The target is a bacteriophage related protein.

Target sequence: MAEMLQGKNKVLLFRLLNESTNEAAKLVFQTEHTFSYSRALDRIITKDGTIVKVGELESEVSIEAIQSKDDPVREMLESAVKKGEKIELWEVTVDESLKEGDKYPAVYAQGYLDSWESAANAEEQATVSSNFIVELEPQVGMATLTTEQEEAVQYVFQDTVVEEGSVNE

Starting nanobody, numbered sequentially rather than by an antibody scheme: EVQLVESGGGLVQPGGSLTLSCAASGSINSLDPMAWYRQAPGKKRELVAGIIYDGGTKYADSVKGRFTISRDNAKNSVYLQMNSLRAEDTAVYYCAVKDIFEIDKYHWGQGTLVTVSS

The two are predicted to dock like this:
């Protein structure tokens, strides 16, 4: 039985927070990313027994992306790591079965990339990995993409996963 | 649905001051960036000033030191204090908000005219 749709329909968008009033969000087509949520739990021994103190939510996104040459998102993100600049991140689940009207499920967060690790193979596209450390809490909602963003997503999904009438029918 | 209403425009002499106000109604996320744009006749709409959630601001070079943007999240309002006005500041000024979930979509007000003329 076909099990699918997990992870493969998700895209990331980034923007420098300080440019949010004058720049568009930029799509990154990545191979994988993983949201991680955790809380520190401290056991406190009292006269009446052990209680648990629950820490603040810690959120992090690990990211691996395939990058084409001269990708302006790469330059923006690398510079943001070097300068310690805050970044906006969206994860949008582009899945027709989850769509409500013209909106897709999405998570929005602000935070920082903690690293910029790039690996390159001679005859192939370079890849980059990083971790996005979320500040505050992620916001969950339903997002609309621009026409240009939707077209870019459809082009990538056709080119890498499904071609019209050929690959994964 | 978001509606933005600007006020405070008018005629002012060079060197004068005006305060523009914009009240937003409807669903506004406190994380949504807000901005003032302007459009002079025959020119493209340009960013004048922007403000983000934590109070960070950005200004066009032509207005730095003269204009101040501020935001009151409790009132869903943004303000533009314009000092030392010049003839080249004459334009229709638009309030804008960028919805974090309608990615890159600005919601615009109707605009308020500022005329700087002696």
């Amino acid at each position: 039985m076909a099990e699918m749709l997990q992870g493969k329909n998700k895209v990331l968008l980034f923007r420098l927070l300080n440019e949010s009033t004058n720049e568009a969000a930029k799509l990154v087509f990545q191979t994988e990313h993983t949201f991680s949520y955790s809380r520190a739990l401290d056991r406190i021994i009292t006269k009446d027994g052990t209680i648990v103190k629950v820490g603040e939510l810690e959120s992090e996104v690990s990211i691996e992306a395939i990058q084409s040459k001269d990708d302006p998102v790469r330059e923006m993100l690398e510079s943001a790591v070097k300068k310690g600049e805050k970044i906006e991140l969206w994860e949008v689940t582009v899945d027709e079965s989850l769509k409500e009207g013209d909106k897709y499920p999405a998570v929005y967060a602000q935070g920082y990339l903690d690293s910029w690790e790039s690996a390159a193979n001679a005859e192939e596209q370079a890849t980059v990995s990083s971790n996005f450390i979320v500040e505050l809490e992620p916001q969950v909602g339903m997002a609309t993409l621009t026409t240009e963003q939707e077209e870019a997503v459809q082009y990538v999904f056709q080119d890498t996963v499904v071609e019209e009438g050929s690959v994964n029918e | 649905e978001v509606q933005l209403v600007e006020s405070g425009g008018g005629l002012v002499q060079p060197g004068g001051s005006l305060t523009l106000s914009c009240a937003a109604s409807g669903s506004i996320n406190s994380l949504d960036p807000m901005a003032w744009y302007r459009q002079a006749p025959g020119k493209k709409r340009e960013l004048v000033a922007g403000i983000i959630y934590d109070g960070g601001t950005k200004y066009a070079d032509s207005v730095k030191g003269r204009f101040t943007i501020s935001r009151d999240n409790a009132k869903n309002s943004v303000y533009l204090q314009m000092n030392s006005l010049r003839a080249e500041d004459t334009a229709v000024y638009y309030c804008a908000v960028k919805d974090i979930f309608e990615i890159d979509k600005y919601h615009w007000g109707q605009g308020t005219l500022v005329t700087v003329s002696s």

All structures and binding outcomes here are computed, and none is measured.

## Mutant 1: Y106->F

In the binder's CDR3, Y106 rests against target T21 and hydrogen-bonds to its backbone. Removing the hydroxyl is predicted to improve binding, and this mutant becomes the reference. F106 keeps the packing without the hydrogen bond, which suggests that the bond does not repay the cost of taking the hydroxyl out of water.

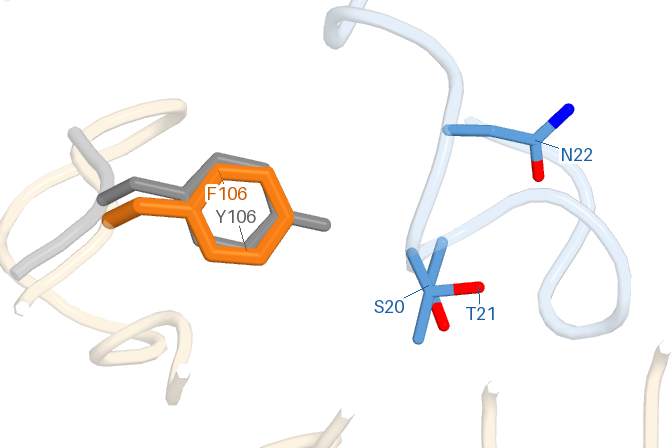
Y106->F beside target S20, T21 and N22, with the old side chain gray, the new one orange and the target's residues blue. Each close-up shows one of several predicted models, with close polar atoms joined by dashes; some don't hold up in repeat predictions, and the text doesn't count them.

## Mutant 2: K98->W + I100->M

In CDR3, K98 hydrogen-bonds to the target backbone at S20 and E23, despite the nearby positive charge of target R15. Binder I100 lies against target Y108, and its backbone bonds to W90. The calculation strongly disfavors the pair. No reliable binding arrangement emerges, so neither mutation can be singled out, although tryptophan may be too bulky for the lysine's polar site.

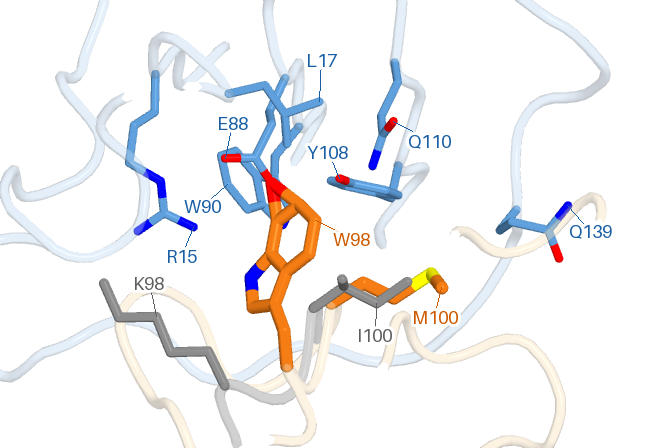
K98->W + I100->M near target R15, E88, W90 and Y108.

## Mutant 3: Y53->Q

Y53 in CDR2 hydrogen-bonds to target K86 and E135 and leans on Q110 and L136. Glutamine is predicted to be harmless but no better, so the reference stands. Q53 finds no lasting partner, implying that the tyrosine's contacts contribute little.

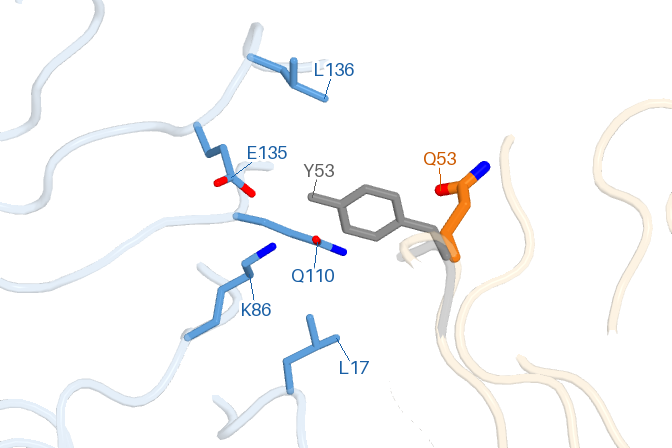
Y53->Q with target K86, Q110, E135 and L136.

## Mutant 4: I52->T

Next door in CDR2, I52 sits against target L17. Threonine comes out ahead in the prediction and is carried forward. T52 still meets L17, so a smaller, more polar side chain may supply the useful contact while exposing less hydrophobic surface.

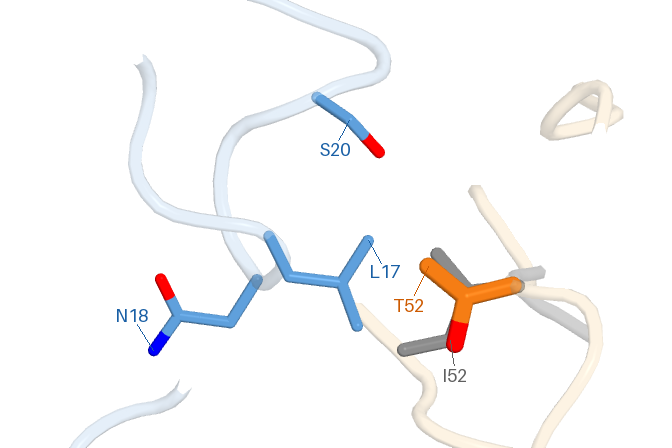
I52->T beside target L17, N18 and S20.

## Mutant 5: I51->L

Binder I51 only grazes target T21. Its isomer leucine is predicted to weaken binding greatly. L51 has no persistent target contact, and the interface shifts: binder K98 gains a salt bridge to target E88, but binder L31, P33 and A35 lose their packing on Y108, S20 and T21, respectively. Position 51 usually faces into the nanobody fold, so its shape probably helps position the loops.

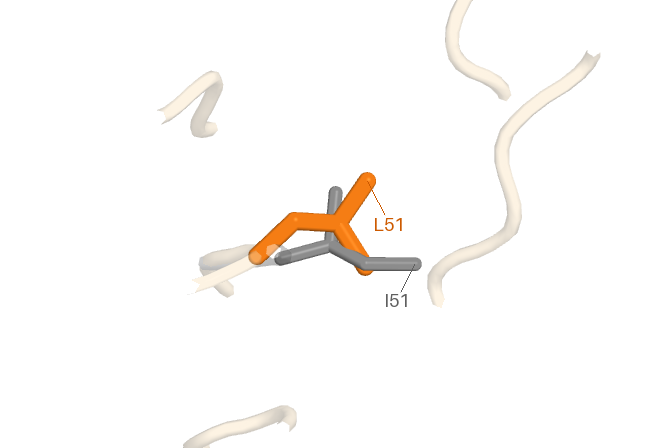
I51->L, with the old binder laid onto the new pose and no target residue near enough to draw.

## Mutant 6: E102->Y

E102 in CDR3 makes only glancing contact with target T144. The mutation is predicted to impair binding. Y102 engages T144 no more closely, while CDR1 rearranges, gaining hydrogen bonds to target Q110 and Q139 but losing L31's packing on Y108 and Q139. The local contacts do not explain the outcome.

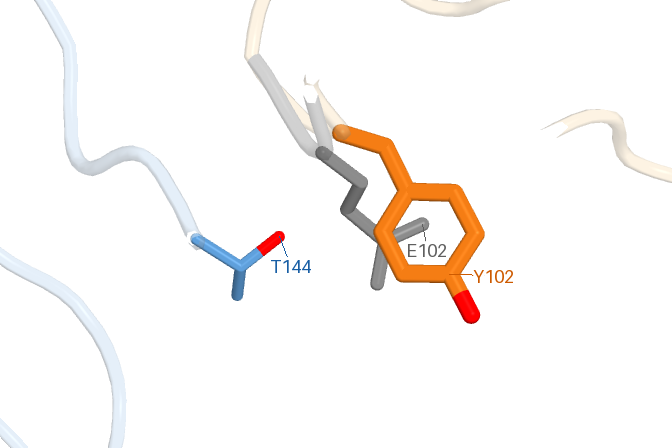
E102->Y next to target T144.

## Mutant 7: E102->D + I103->L

Binder E102 brushes target T144, while I103 packs against target W90 and A143 and pairs backbone to backbone with T144. These conservative mutations together come out behind in the prediction. D102 remains peripheral, and L103 keeps W90 and the backbone bond but loses A143. Binder D104 also loses its salt bridge to target R15. Altered branching at 103 may unseat the loop, though the shorter acid could contribute too.

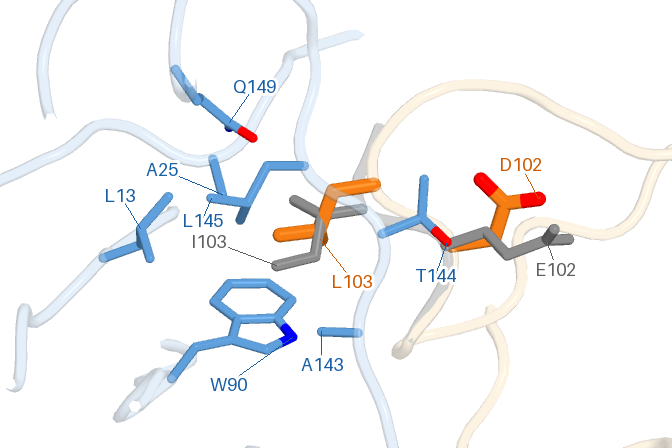
E102->D + I103->L among target L13, W90, A143 and T144.

## Mutant 8: N29->H + P33->A

In CDR1, N29 scarcely reaches target Q139, and P33 rests on target S20. The pair is predicted to strengthen binding and joins the reference. H29 both packs against Q139 and hydrogen-bonds to it, while A33 contacts T21 as well as S20. Binder D32 gains a salt bridge to target R15, although it also approaches the like-charged E88, and binder L31 and A35 lose packing. Histidine's reach and release from proline's constraint may let the loop settle better, but their effects cannot be separated.

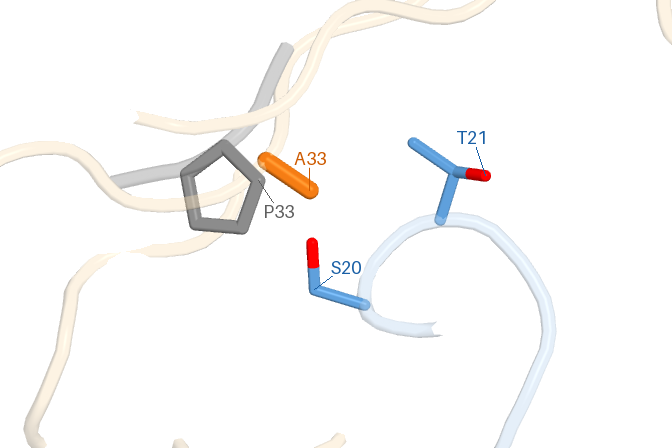
P33->A beside target S20 and T21.

## Mutant 9: D32->R

Binder D32 now lies near both target R15, which attracts it, and E88, which repels it. Reversing its charge is predicted to be very harmful. R32 forms no stable contact, even with E88, and binder A33 comes away from target S20 and T21. The site apparently values pairing with R15 above relief from E88, and arginine may also be too long.

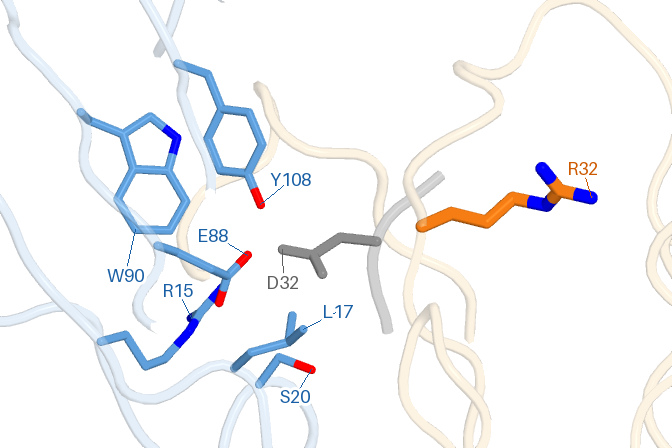
D32->R near target R15, S20, E88 and W90.

## Mutant 10: G50->L

G50 in CDR2 lies at the edge of contact with target T21. Adding a leucine side chain is heavily disfavored by the calculation. L50 does pack against T21, but binder A33 loses that contact, and binder T52 and K58 lose theirs with target N18 and N22. The added bulk probably props the two surfaces apart.

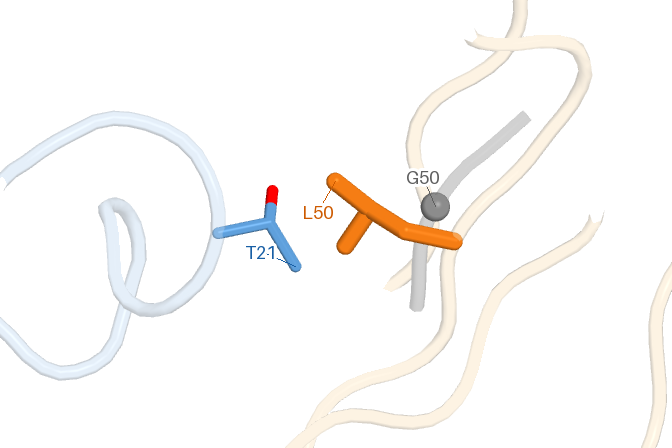
G50->L next to target T21.

## Mutant 11: Y53->H + D54->G

In the current reference, binder Y53 rests on target Q110 and binder D54 on target L17. The double mutation is predicted to weaken binding. H53 merely skims L17 and Q110, and G54 hardly reaches L17. Since glutamine is tolerated at 53 in an earlier reference, lost packing or added flexibility at 54 is a plausible cause, though no mutant isolates it.

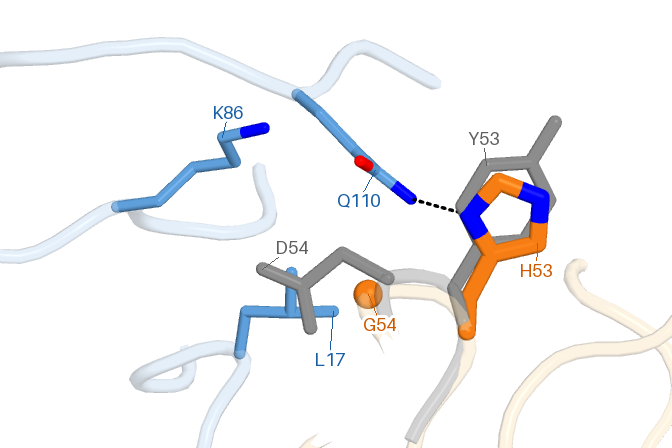
Y53->H + D54->G with target L17, K86 and Q110.

## Mutant 12: Y53->I

Here binder Y53, which lies against target Q110, changes alone. Predicted binding is essentially unchanged, and the reference keeps tyrosine. I53 packs against target L17 instead, and binder H29 loses its packing on Q139. As with glutamine, the aromatic ring appears dispensable.

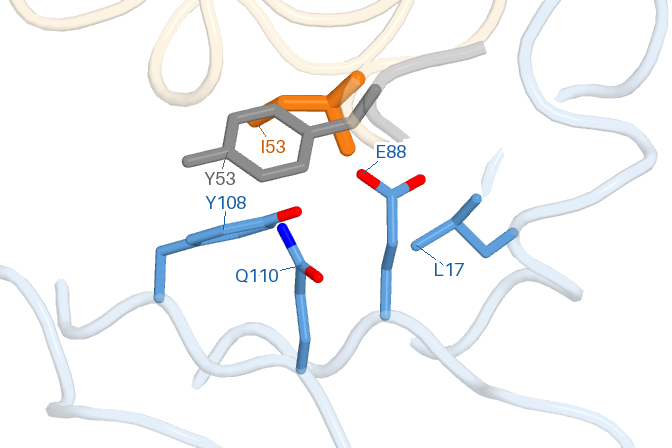
Y53->I among target L17, E88, Y108 and Q110.

## Mutant 13: K98->L + D104->W

Binder K98 bonds to the backbone of target S20, close to R15. Binder D104 forms a salt bridge with R15, hydrogen-bonds to Q149 and the A25 backbone, and touches A24 and T146. The hydrophobic pair comes out far behind in the prediction. L98 packs against S20, while W104 lies on target L145 and T146 and bonds to the L145 backbone. The original polar contacts disappear, as does binder D32's bridge to R15. The new contacts seem a poor substitute for that network, though each mutation's share is unknown.

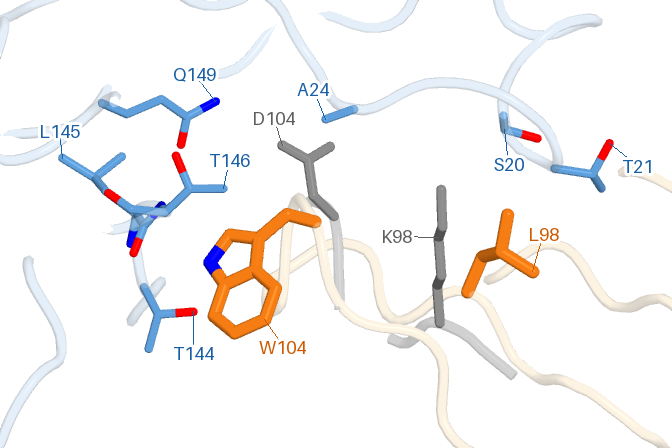
K98->L + D104->W near target S20, A24, L145, T146 and Q149.

## Mutant 14: F101->R

F101 in CDR3 nestles among target W90, A106, Y108 and the strand from Q139 to A143, with a backbone bond to T144. Arginine is predicted to impair binding severely. R101 only brushes target K103 and V140 to T144, the backbone bond is lost, and binder H29 and Y53 lose their hold on Q139 and Q110. A flexible, charged side chain is probably ill suited to this largely nonpolar pocket.

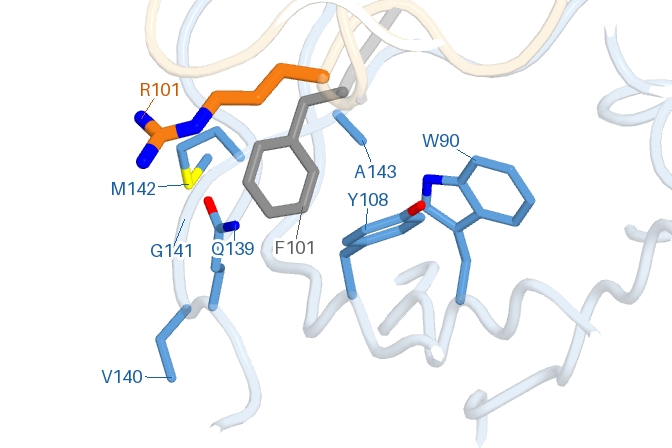
F101->R with target W90, Y108 and Q139 to A143.

## Mutant 15: D32->R + F101->Y

Binder D32 pairs with target R15, and binder F101 fills the pocket beside W90 and Y108. Changing both is strongly disfavored by the calculation. R32 again has no steady partner. Y101 keeps the T144 bond and the packing on V140 to M142, and adds a hydrogen bond to the V140 backbone, but leaves the rest of the pocket. The hydroxyl may displace the ring, yet D32->R alone is predicted to be very harmful, so tyrosine's own effect remains uncertain.

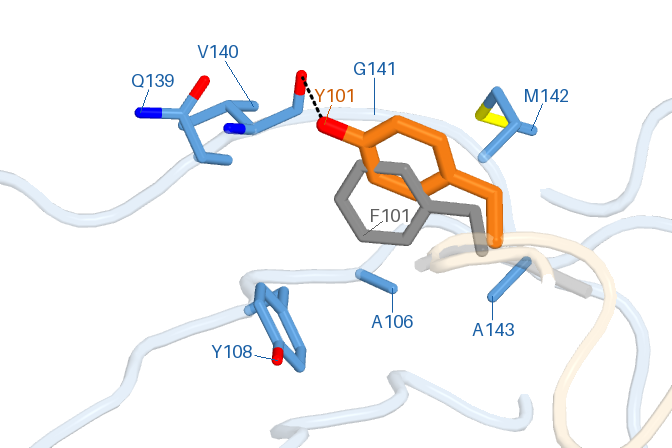
F101->Y with target A106, Y108 and Q139 to A143.

## The final design and what the target favors

The best design is mutant 8, carrying N29->H + P33->A + I52->T + Y106->F. It comes out far ahead of the starting nanobody in the prediction, with a confidently modelled interface.

Final sequence: EVQLVESGGGLVQPGGSLTLSCAASGSIHSLDAMAWYRQAPGKKRELVAGITYDGGTKYADSVKGRFTISRDNAKNSVYLQMNSLRAEDTAVYYCAVKDIFEIDKFHWGQGTLVTVSS

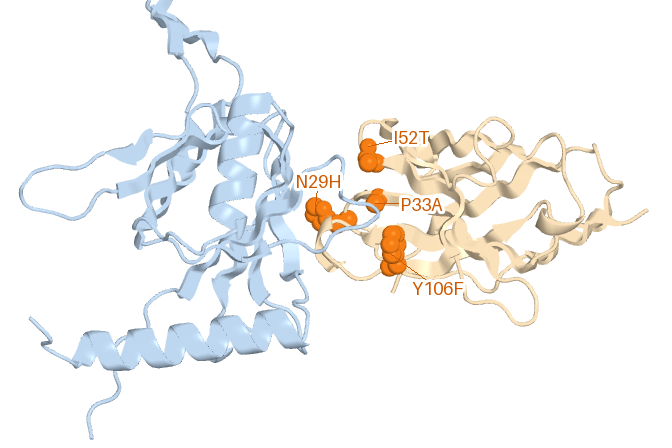
The final complex, with the target pale blue, the binder pale orange and the side chains that differ from the start as orange spheres.

The predictions favor an interface built around a hydrophobic CDR3 segment: phenylalanine at 101 in the pocket formed by target W90, Y108 and Q139 to A143, with isoleucines at 100 and 103. Around it they favor matched polar groups. Short acids at binder 32 and 104 pair with target R15, binder K98 bonds to the S20 backbone, and in the final model binder E102 and K58 form salt bridges with target K103 and E19.

Facing target L17 to T21, the calculation prefers small binder residues, namely A33, G50 and T52. Alanine at 33 is favored together with histidine at 29, which reaches target Q139. Binder position 106 does better without its hydroxyl, and 53 accepts aromatic, polar or aliphatic side chains.

The predictions argue against arginine at 32 or 101, bulk at 50, hydrophobic replacement of 98 and 104 together, and trimming 53 and 54 together. They also favor keeping I51, where even an isomer appears to disturb an interface that the residue itself hardly touches.